# Minibinder replacements against a polyketide cyclase

The target is a polyketide cyclase from Mycobacteriales.

Target sequence: MASITIEREMNAPAEKVWEVANDYARWGEWNTMFTKWVSEPPAEVNDGTQLTAVLTVMGMANTLTLTVSDYDPPKNVALSGTGMAGAEITMTLRVEPKGDQSVMAMQADFVSQMMVGAIGSAIERTAAKELDSSLIKLSELVG

Starting binder, the first template: SNLTPRERMILELREARERADRFAVNLLKELEDDGKLTPEDRREAEKLFEVILKEAYKKIRAKY

Modelled complex:
């Protein structure tokens, strides 16, 4: 099992950051792994909502059905699905207030029998770069 | 463009191979950037590449 978390301070209140990050129609503006929605995402989500998107990592586009869990606006949401080679993936978005600003975190967890050792580490580093780039772009949208 | 179903399948298979090739290149590059790419690491990466490609081909062929 591998887990990566990237955090970034945002020059905006937590509720603003949450609003932008969870406006799924806008994921393409900041989420560097996001390629497109297979179908129009709903305006609102709940635990159990499924979203189907094409996400691209290391040049490999994958269609994933992401199931929403741990939905706790404006603080937390998890999105889980099955990726390439049977990898189980969970992406978690968290926002915490910090005075009149905030800290945004993205966490990626994956479980795979094929993506272990050096291979797992390489994929982990690539994911960390993508999450960091995504948070930089998000900070530009909200600040 | 008026592609037959078979012609569409051939294009999809080609595109899937190109995506898998890019993945393999990117993975091997990340392994090399760590300063060491052992024969075992290369073999494991090739196994992962084959699994990914086999899955993609199976899904594409099932559509046609």
């Amino acid at each position: 099992m591998a887990s990566i978390t990237i955090e970034r301070e945002m020059n905006a209140p937590a509720e603003k950051v949450w609003e932008v990050a969870n406006d799924y129609a806008r994921w393409g503006e900041w989420n560097t792994m996001f390629t497109k929605w297979v179908s129009e995402p709903p305006a609102e989500v709940n635990d159990g909502t499924q979203l189907t998107a094409v996400l691209t990592v290391m040049g490999m586009a994958n269609t994933l059905t992401l199931t929403v869990s741990d939905y706790d606006p404006p603080k937390n949401v998890a999105l889980s699905g099955t990726g390439m080679a049977g990898a189980e993936i969970t992406m978690t978005l968290r926002v915490e207030p910090k005075g009149d600003q905030s800290v945004m975190a993205m966490q990626a967890d994956f479980v795979s029998q094929m993506m272990v050792g050096a291979i797992g580490s390489a994929i982990e580093r690539t994911a960390a770069k993508e999450l960091d780039s995504s948070l930089i772009k998000l900070s530009e949208l909200v600040g | 463009s008026n592609l037959t179903p078979r012609e569409r399948m051939i294009l999809e298979l080609r595109e899937a191979r190109e995506r898998a090739d890019r993945f393999a290149v990117n993975l091997l590059k990340e392994l090399e950037d760590d300063g060491k790419l052992t024969p075992e690491d290369r073999r494991e990466a090739e196994k992962l590449f084959e699994v990914i490609l086999k899955e993609a081909y199976k899904k594409i062929r099932a559509k046609y």

Every structure and outcome here is computed by a model, not measured in an experiment.

## L31K

Q: What happens when Leu31, in the binder's first helix, becomes lysine?

A: L31K is disfavored by the calculation. Leu31 rests against the target's Ala118, Ile119 and Ala122, a nonpolar patch on a helix. The model cannot place the mutant reliably, so the lysine's contacts are unknown, but a charged group probably suits this patch poorly. The template keeps Leu31.

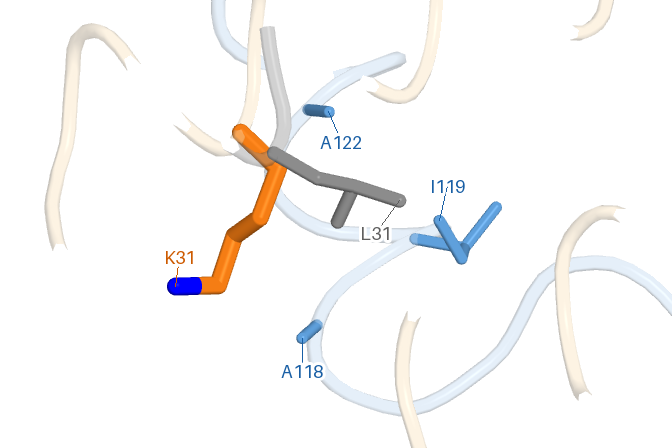
L31K beside the target's Ala118, Ile119 and Ala122, with the old side chain in gray, the new one in orange and target residues in blue. Only one of the repeated predictions is pictured each time, with dashes for its possible hydrogen bonds; the text follows the consensus of the predictions, so the two can differ.

## I52D

Q: How does the binder fare with aspartate in place of Ile52, in its second helix?

A: I52D is predicted to be severely damaging. Ile52 lies against the target's Met60 and Met84, while the mutant has no dependable bound arrangement. Aspartate would likely remove hydrophobic packing and bring a charge against methionines that cannot compensate for it. Ile52 stays.

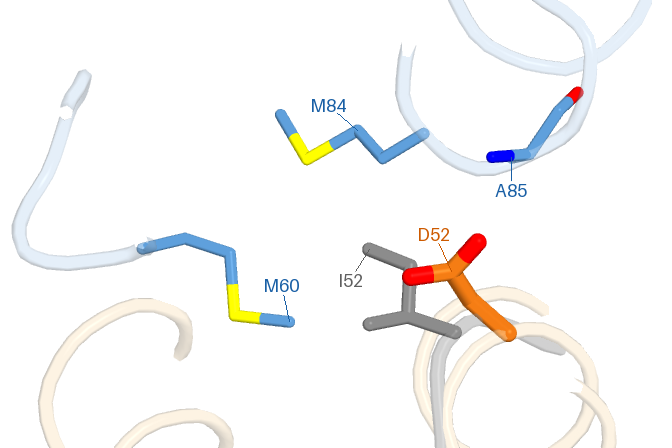
I52D laid onto the template's pose, with the target's Met60, Met84 and Ala85.

## D34Y and E44Y

Q: What follows when tyrosine replaces both Asp34 in the binder's first helix and Glu44 in its second?

A: By the model, this mutant is far less likely to bind, and it is set aside. Asp34 leans on the target's Arg125 and forms a salt bridge with it, whereas Glu44 only grazes the target's Ile119. Tyrosine cannot supply that salt bridge, which is a plausible cost. However, the mutant's placement is uncertain, and neither replacement is tested alone.

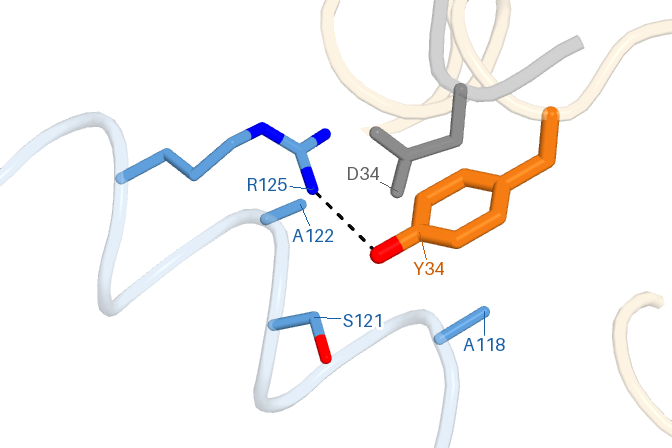
D34Y with the target's Ala118, Ser121, Ala122 and Arg125.

## E30W and K47W

Q: The binder's Glu30, in the first helix, and Lys47, in the second, both become tryptophan. What is the result?

A: The calculation strongly disfavors the pair, so the template stands. Glu30 touches the target's Met58, forms salt bridges with its Arg125 and Lys129, and shares a backbone hydrogen bond with Arg125. Lys47 scarcely reaches the target's Met114. No trustworthy complex emerges for the mutant. Lost polar contacts and the bulk of the indole rings could both contribute, and the two replacements cannot be judged separately.

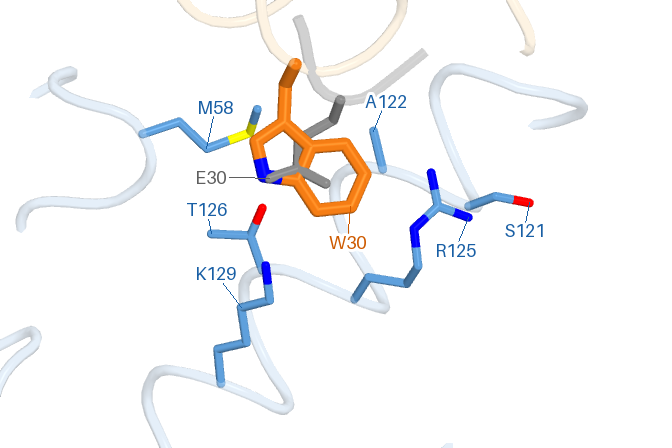
E30W among target residues including Met58, Arg125 and Lys129.

## L31K and L48K

Q: What if lysine replaces the binder's Leu31 together with Leu48, in the second helix?

A: This combination is expected to hurt badly, and both leucines are retained. Leu31 covers the target's Ala118, Ile119 and Ala122, and Leu48 meets its loop residues Met114 and Met115. The model finds no convincing way to seat the mutant. Since L31K alone does less harm, L48K appears to add to the damage, probably by putting another charge on a nonpolar surface.

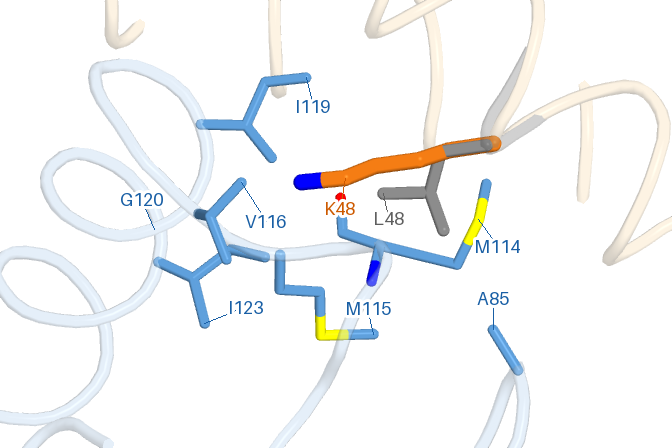
L48K laid onto the template's pose, near target residues including Met114, Met115 and Ile119.

## L27Y and E30Y

Q: How does a mutant with tyrosine at both Leu27 and Glu30, about a turn apart in the binder's first helix, compare with the template?

A: It is much less likely to bind, according to the model, and is not carried forward. Leu27 sits against the target's Met58 and Ile119, while Glu30 also contacts Met58 and pairs with the target's Arg125 and Lys129. The tyrosines cannot be positioned with confidence. Crowding near Met58 or the loss of Glu30's polar contacts may be responsible, but the pair does not distinguish between them.

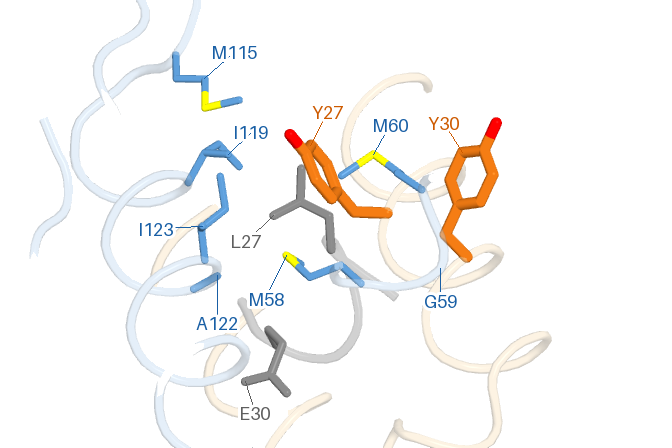
L27Y and E30Y with target residues including Met58, Ile119 and Ala122.

## E55Y

Q: What is the effect of tyrosine in place of Glu55, in the binder's second helix?

A: E55Y is predicted to be damaging. Glu55 makes a hydrogen bond to the backbone of Ala85, in a target loop. The mutant's geometry is unreliable, but a rigid ring may be unable to present its hydroxyl where the flexible glutamate places its carboxylate. The template is unchanged.

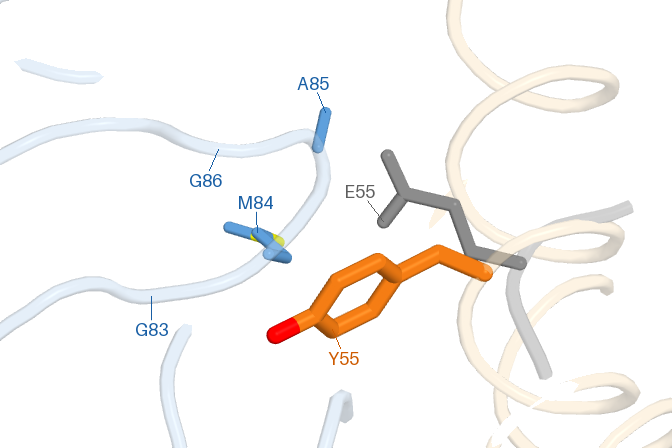
E55Y beside the target's Gly83, Met84, Ala85 and Gly86.

## E55W

Q: And what happens if the binder's Glu55 becomes tryptophan?

A: The calculation disfavors E55W as well, and Glu55 remains. Tryptophan has no side-chain oxygen to accept a hydrogen bond from the backbone of the target's Ala85, and its own contacts cannot be established. Taken with E55Y, this suggests that the loop prefers a slender polar partner to an aromatic ring.

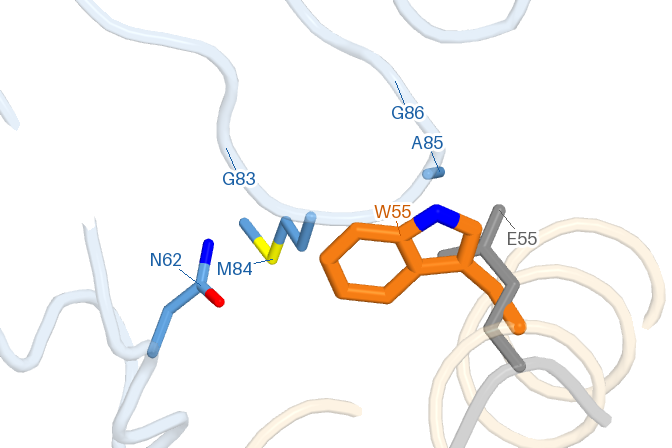
E55W with target residues including Asn62, Met84 and Ala85.

## E30F

Q: How does the model respond when the binder's Glu30 alone is changed to phenylalanine?

A: E30F is expected to hurt and is not adopted. Phenylalanine could in principle preserve contact with the target's Met58, but it offers no salt bridge to the target's Arg125 or Lys129. With no reliable structure for the mutant, lost polarity and added bulk both remain possible causes.

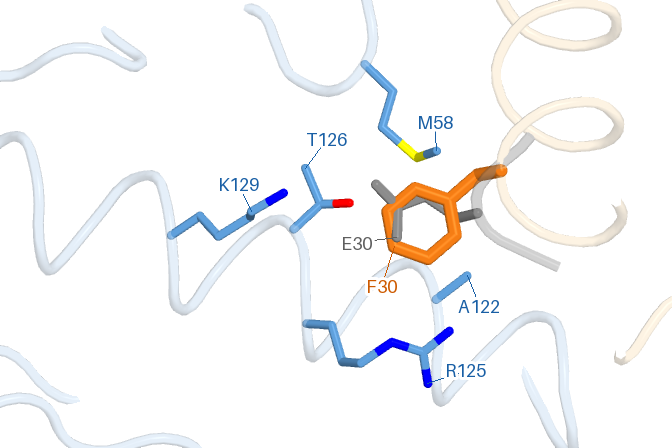
E30F with the target's Met58, Ala122, Arg125, Thr126 and Lys129.

## E30Q

Q: What does glutamine do in place of the binder's Glu30?

A: E30Q is predicted to be tolerated, coming out about level with the template. Gln30 gives up the links to the target's Arg125 and Lys129, but it stays against Met58, touches Ala122 and forms a hydrogen bond with Thr126. The negative charge therefore seems dispensable when a polar side chain of similar size finds another partner. With no clear gain, the template keeps Glu30.

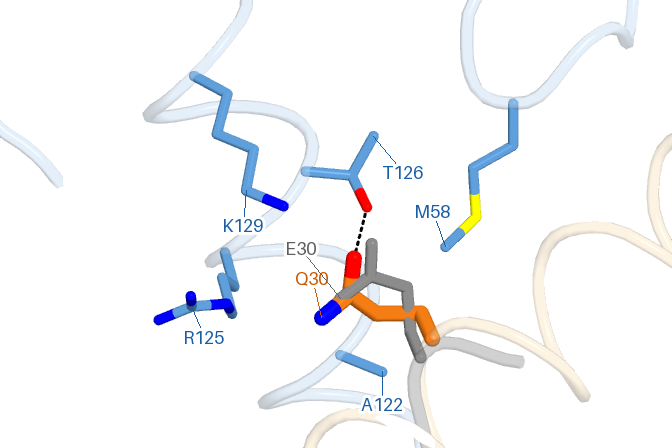
E30Q with the target's Met58, Ala122, Arg125, Thr126 and Lys129.

## L31I

Q: What comes of exchanging the binder's Leu31 for isoleucine?

A: L31I is favored by the calculation, and this mutant becomes the template. Leucine contacts the target's Ala118, Ile119 and Ala122, while isoleucine keeps Ala118 and Ile119. The contacts alone do not explain the gain. Isoleucine is still nonpolar, unlike lysine, and its branch nearer the backbone may fit the target helix more comfortably.

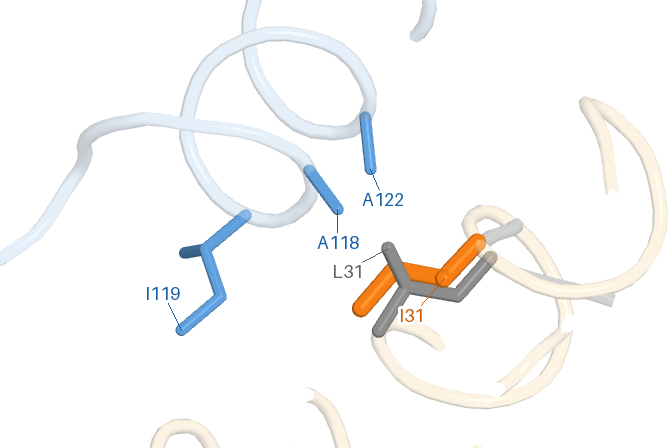
L31I against the target's Ala118, Ile119 and Ala122.

## R19S

Q: On the template carrying Ile31, what happens when Arg19 in the binder's first helix becomes serine?

A: By the model, the R19S mutant is more likely to bind. In this template Arg19 merely brushes the target's Gly59, Met60 and Ala61. Ser19 settles against Met60, and the binder's Arg22 gains a hydrogen bond to the backbone of the target's Gly59. Removing a long, charged side chain may let this part of the helix sit better. R19S joins L31I in the template.

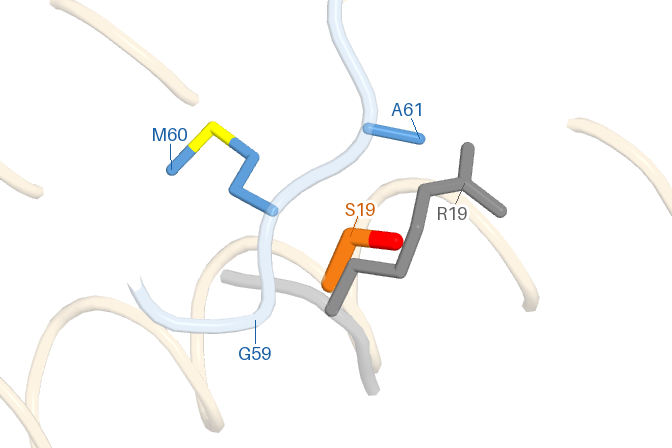
R19S beside the target's Gly59, Met60 and Ala61.

## L48F

Q: How does phenylalanine compare with Leu48 in the binder's second helix?

A: L48F is predicted to be damaging, so Leu48 stays. Phe48 keeps the leucine's contacts with the target's Met114 and Met115 and also reaches its Met84, Ala85, Ile119 and Ile123. The binder's Glu55 comes to rest on Ala85 too. These added contacts do not account for the decline. The ring may strain the fit around it, and touching more of the target need not mean fitting it better.

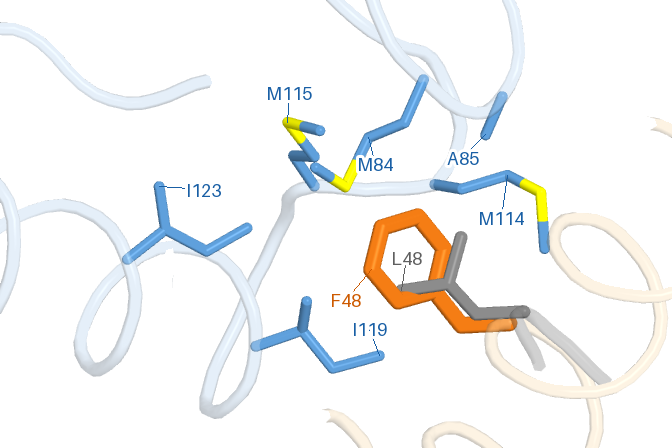
L48F among the target's Met84, Ala85, Met114, Met115, Ile119 and Ile123.

## E44A and K47E

Q: In the binder's second helix, Glu44 becomes alanine and Lys47 becomes glutamate. What is expected?

A: The calculation is essentially indifferent to the pair, and neither replacement is kept. Before and after, position 44 only skims the target's Ile119, and position 47 its Met114. Both seem to lie at the rim of the interface, which would explain why removing one charge and reversing another has so little net effect.

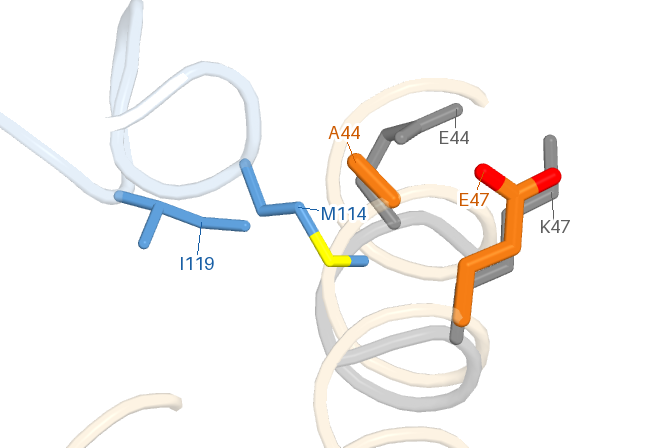
E44A and K47E with the target's Met114 and Ile119.

## E30L

Q: What is the outcome when leucine takes the place of the binder's Glu30?

A: The model rates the E30L mutant less likely to bind, and Glu30 is retained. Leu30 preserves the packing with the target's Met58 and Ala122 and the backbone hydrogen bond with its Arg125, but loses the salt bridges to Arg125 and Lys129. Glutamine loses them too on the earlier template, yet gains a hydrogen bond and is tolerated. The likely requirement is a polar tip that can engage the target helix.

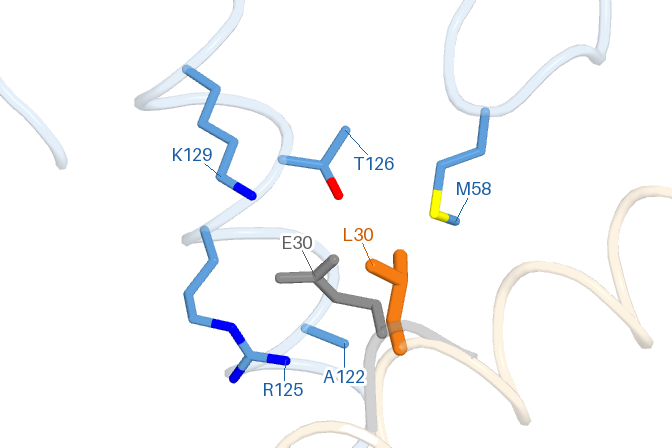
E30L with the target's Met58, Ala122, Arg125, Thr126 and Lys129.

## A20V and A56K

Q: What happens when Ala20 in the binder's first helix becomes valine and Ala56 in its second becomes lysine?

A: The pair is predicted to be advantageous, and both replacements enter the template. Position 20 has only a glancing contact with the target's Met60, as alanine or valine. Ala56 has no consistent partner, whereas Lys56 lies along Met60 and forms a hydrogen bond to the backbone of the target's Ala61. The binder's Ala45 also gains contact with the target's Ile119. Lysine's nonpolar stem and amino tip look well suited to this strand, although no mutant separates its effect from valine's.

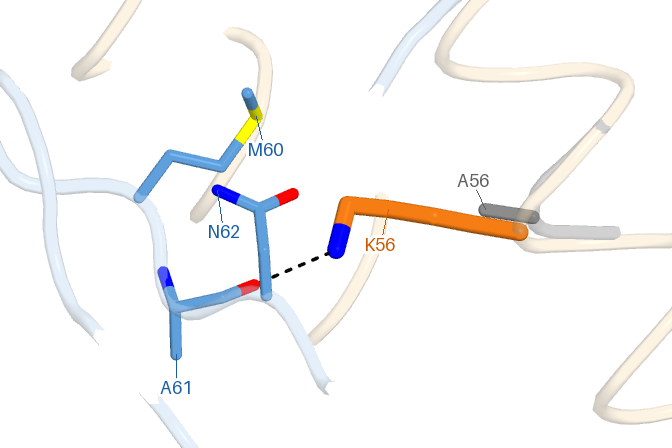
A56K beside the target's Met60, Ala61 and Asn62.

## E44R

Q: With Val20 and Lys56 in the template, what does arginine do in place of the binder's Glu44?

A: E44R is expected neither to help nor to hurt, and Glu44 stays. Glutamate hardly meets the target's Ile119, and arginine makes only faint contact with its Val116 and Ile119. As with the mutant containing E44A, the result suggests that charge matters little at this peripheral position.

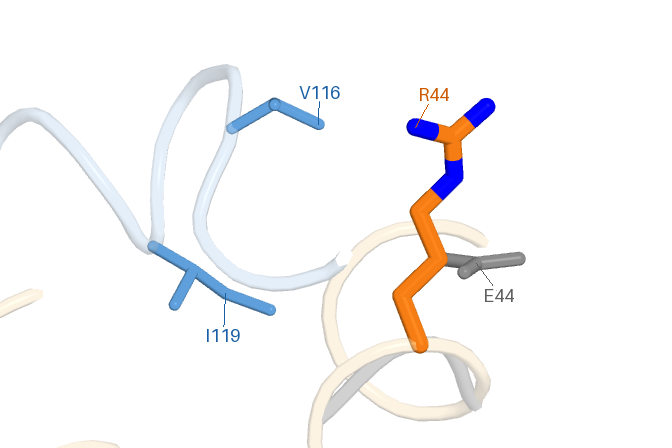
E44R near the target's Val116 and Ile119.

## R22N and K56F

Q: How does the binder fare when Arg22 in its first helix becomes asparagine and Lys56 becomes phenylalanine?

A: The pair is predicted to be tolerated, with no clear gain, so the template is unchanged. Asn22 maintains the hydrogen bond to the backbone of the target's Gly59 and also nestles against that residue. Phe56 loses the bond to the target's Ala61 but keeps Met60 and adds Met84, which the binder's Glu55 now touches as well. The new packing may offset the lost hydrogen bond, though the replacements are only assessed together.

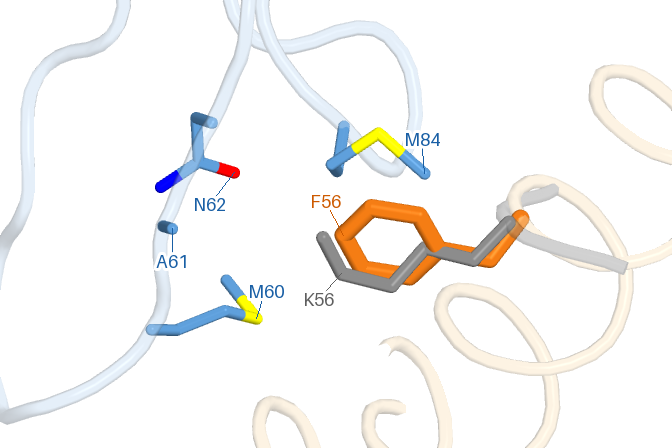
K56F with the target's Met60, Ala61, Asn62 and Met84.

## The resulting design

The best design overall carries R19S, A20V, L31I and A56K. The calculation favors it strongly over the starting binder, and its interface is modelled with confidence.

Final sequence: SNLTPRERMILELREARESVDRFAVNLLKEIEDDGKLTPEDRREAEKLFEVILKEKYKKIRAKY

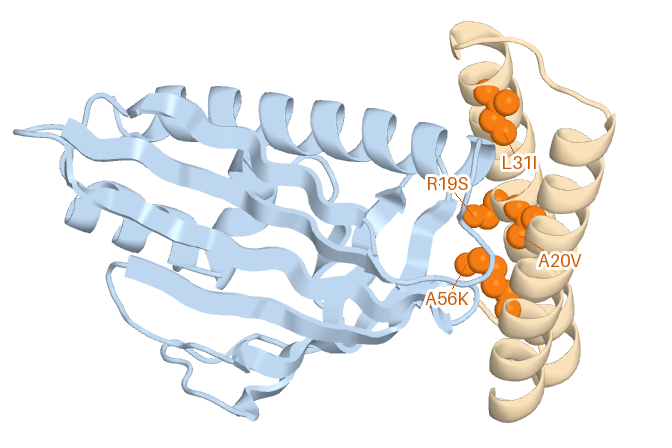
The whole final complex, with the target in pale blue, the binder in pale orange and the side chains changed by R19S, A20V, L31I and A56K as orange spheres.

## What this target wants from a binder

The predictions favor a nonpolar face, spread over both binder helices, that covers the target's methionine-rich surface and the helix around its Ile119. In the first helix, the binder's Phe23 meets the target's Met58, Met60 and Met84, with Leu27 and Ile31 extending the face toward Ile119. In the second, the binder's Ala45, Leu48, Val51 and Ile52 complete it. Shape appears to count, since isoleucine is preferred to leucine at 31, and leucine to phenylalanine at 48.

Around this core, the model favors polar side chains. The binder's Glu30 and Asp34 pair with the target's Arg125, and Glu30 also with its Lys129, though glutamine is tolerated at 30. The binder's Arg22, Asn26, Glu55 and Lys56 form hydrogen bonds to the target backbone at Gly59, Met58, Ala85 and Ala61, respectively. A small serine is preferred to arginine at 19, and Val20 and Lys56 are favored as a pair.

The predictions argue against charges at binder positions 31, 52 and probably 48, nonpolar side chains at 30, and aromatic rings at 48 or 55. Rim positions 44 and 47 accept changes of charge without predicted benefit. Every mutant that introduces two large aromatic residues at once is strongly disfavored by the calculation.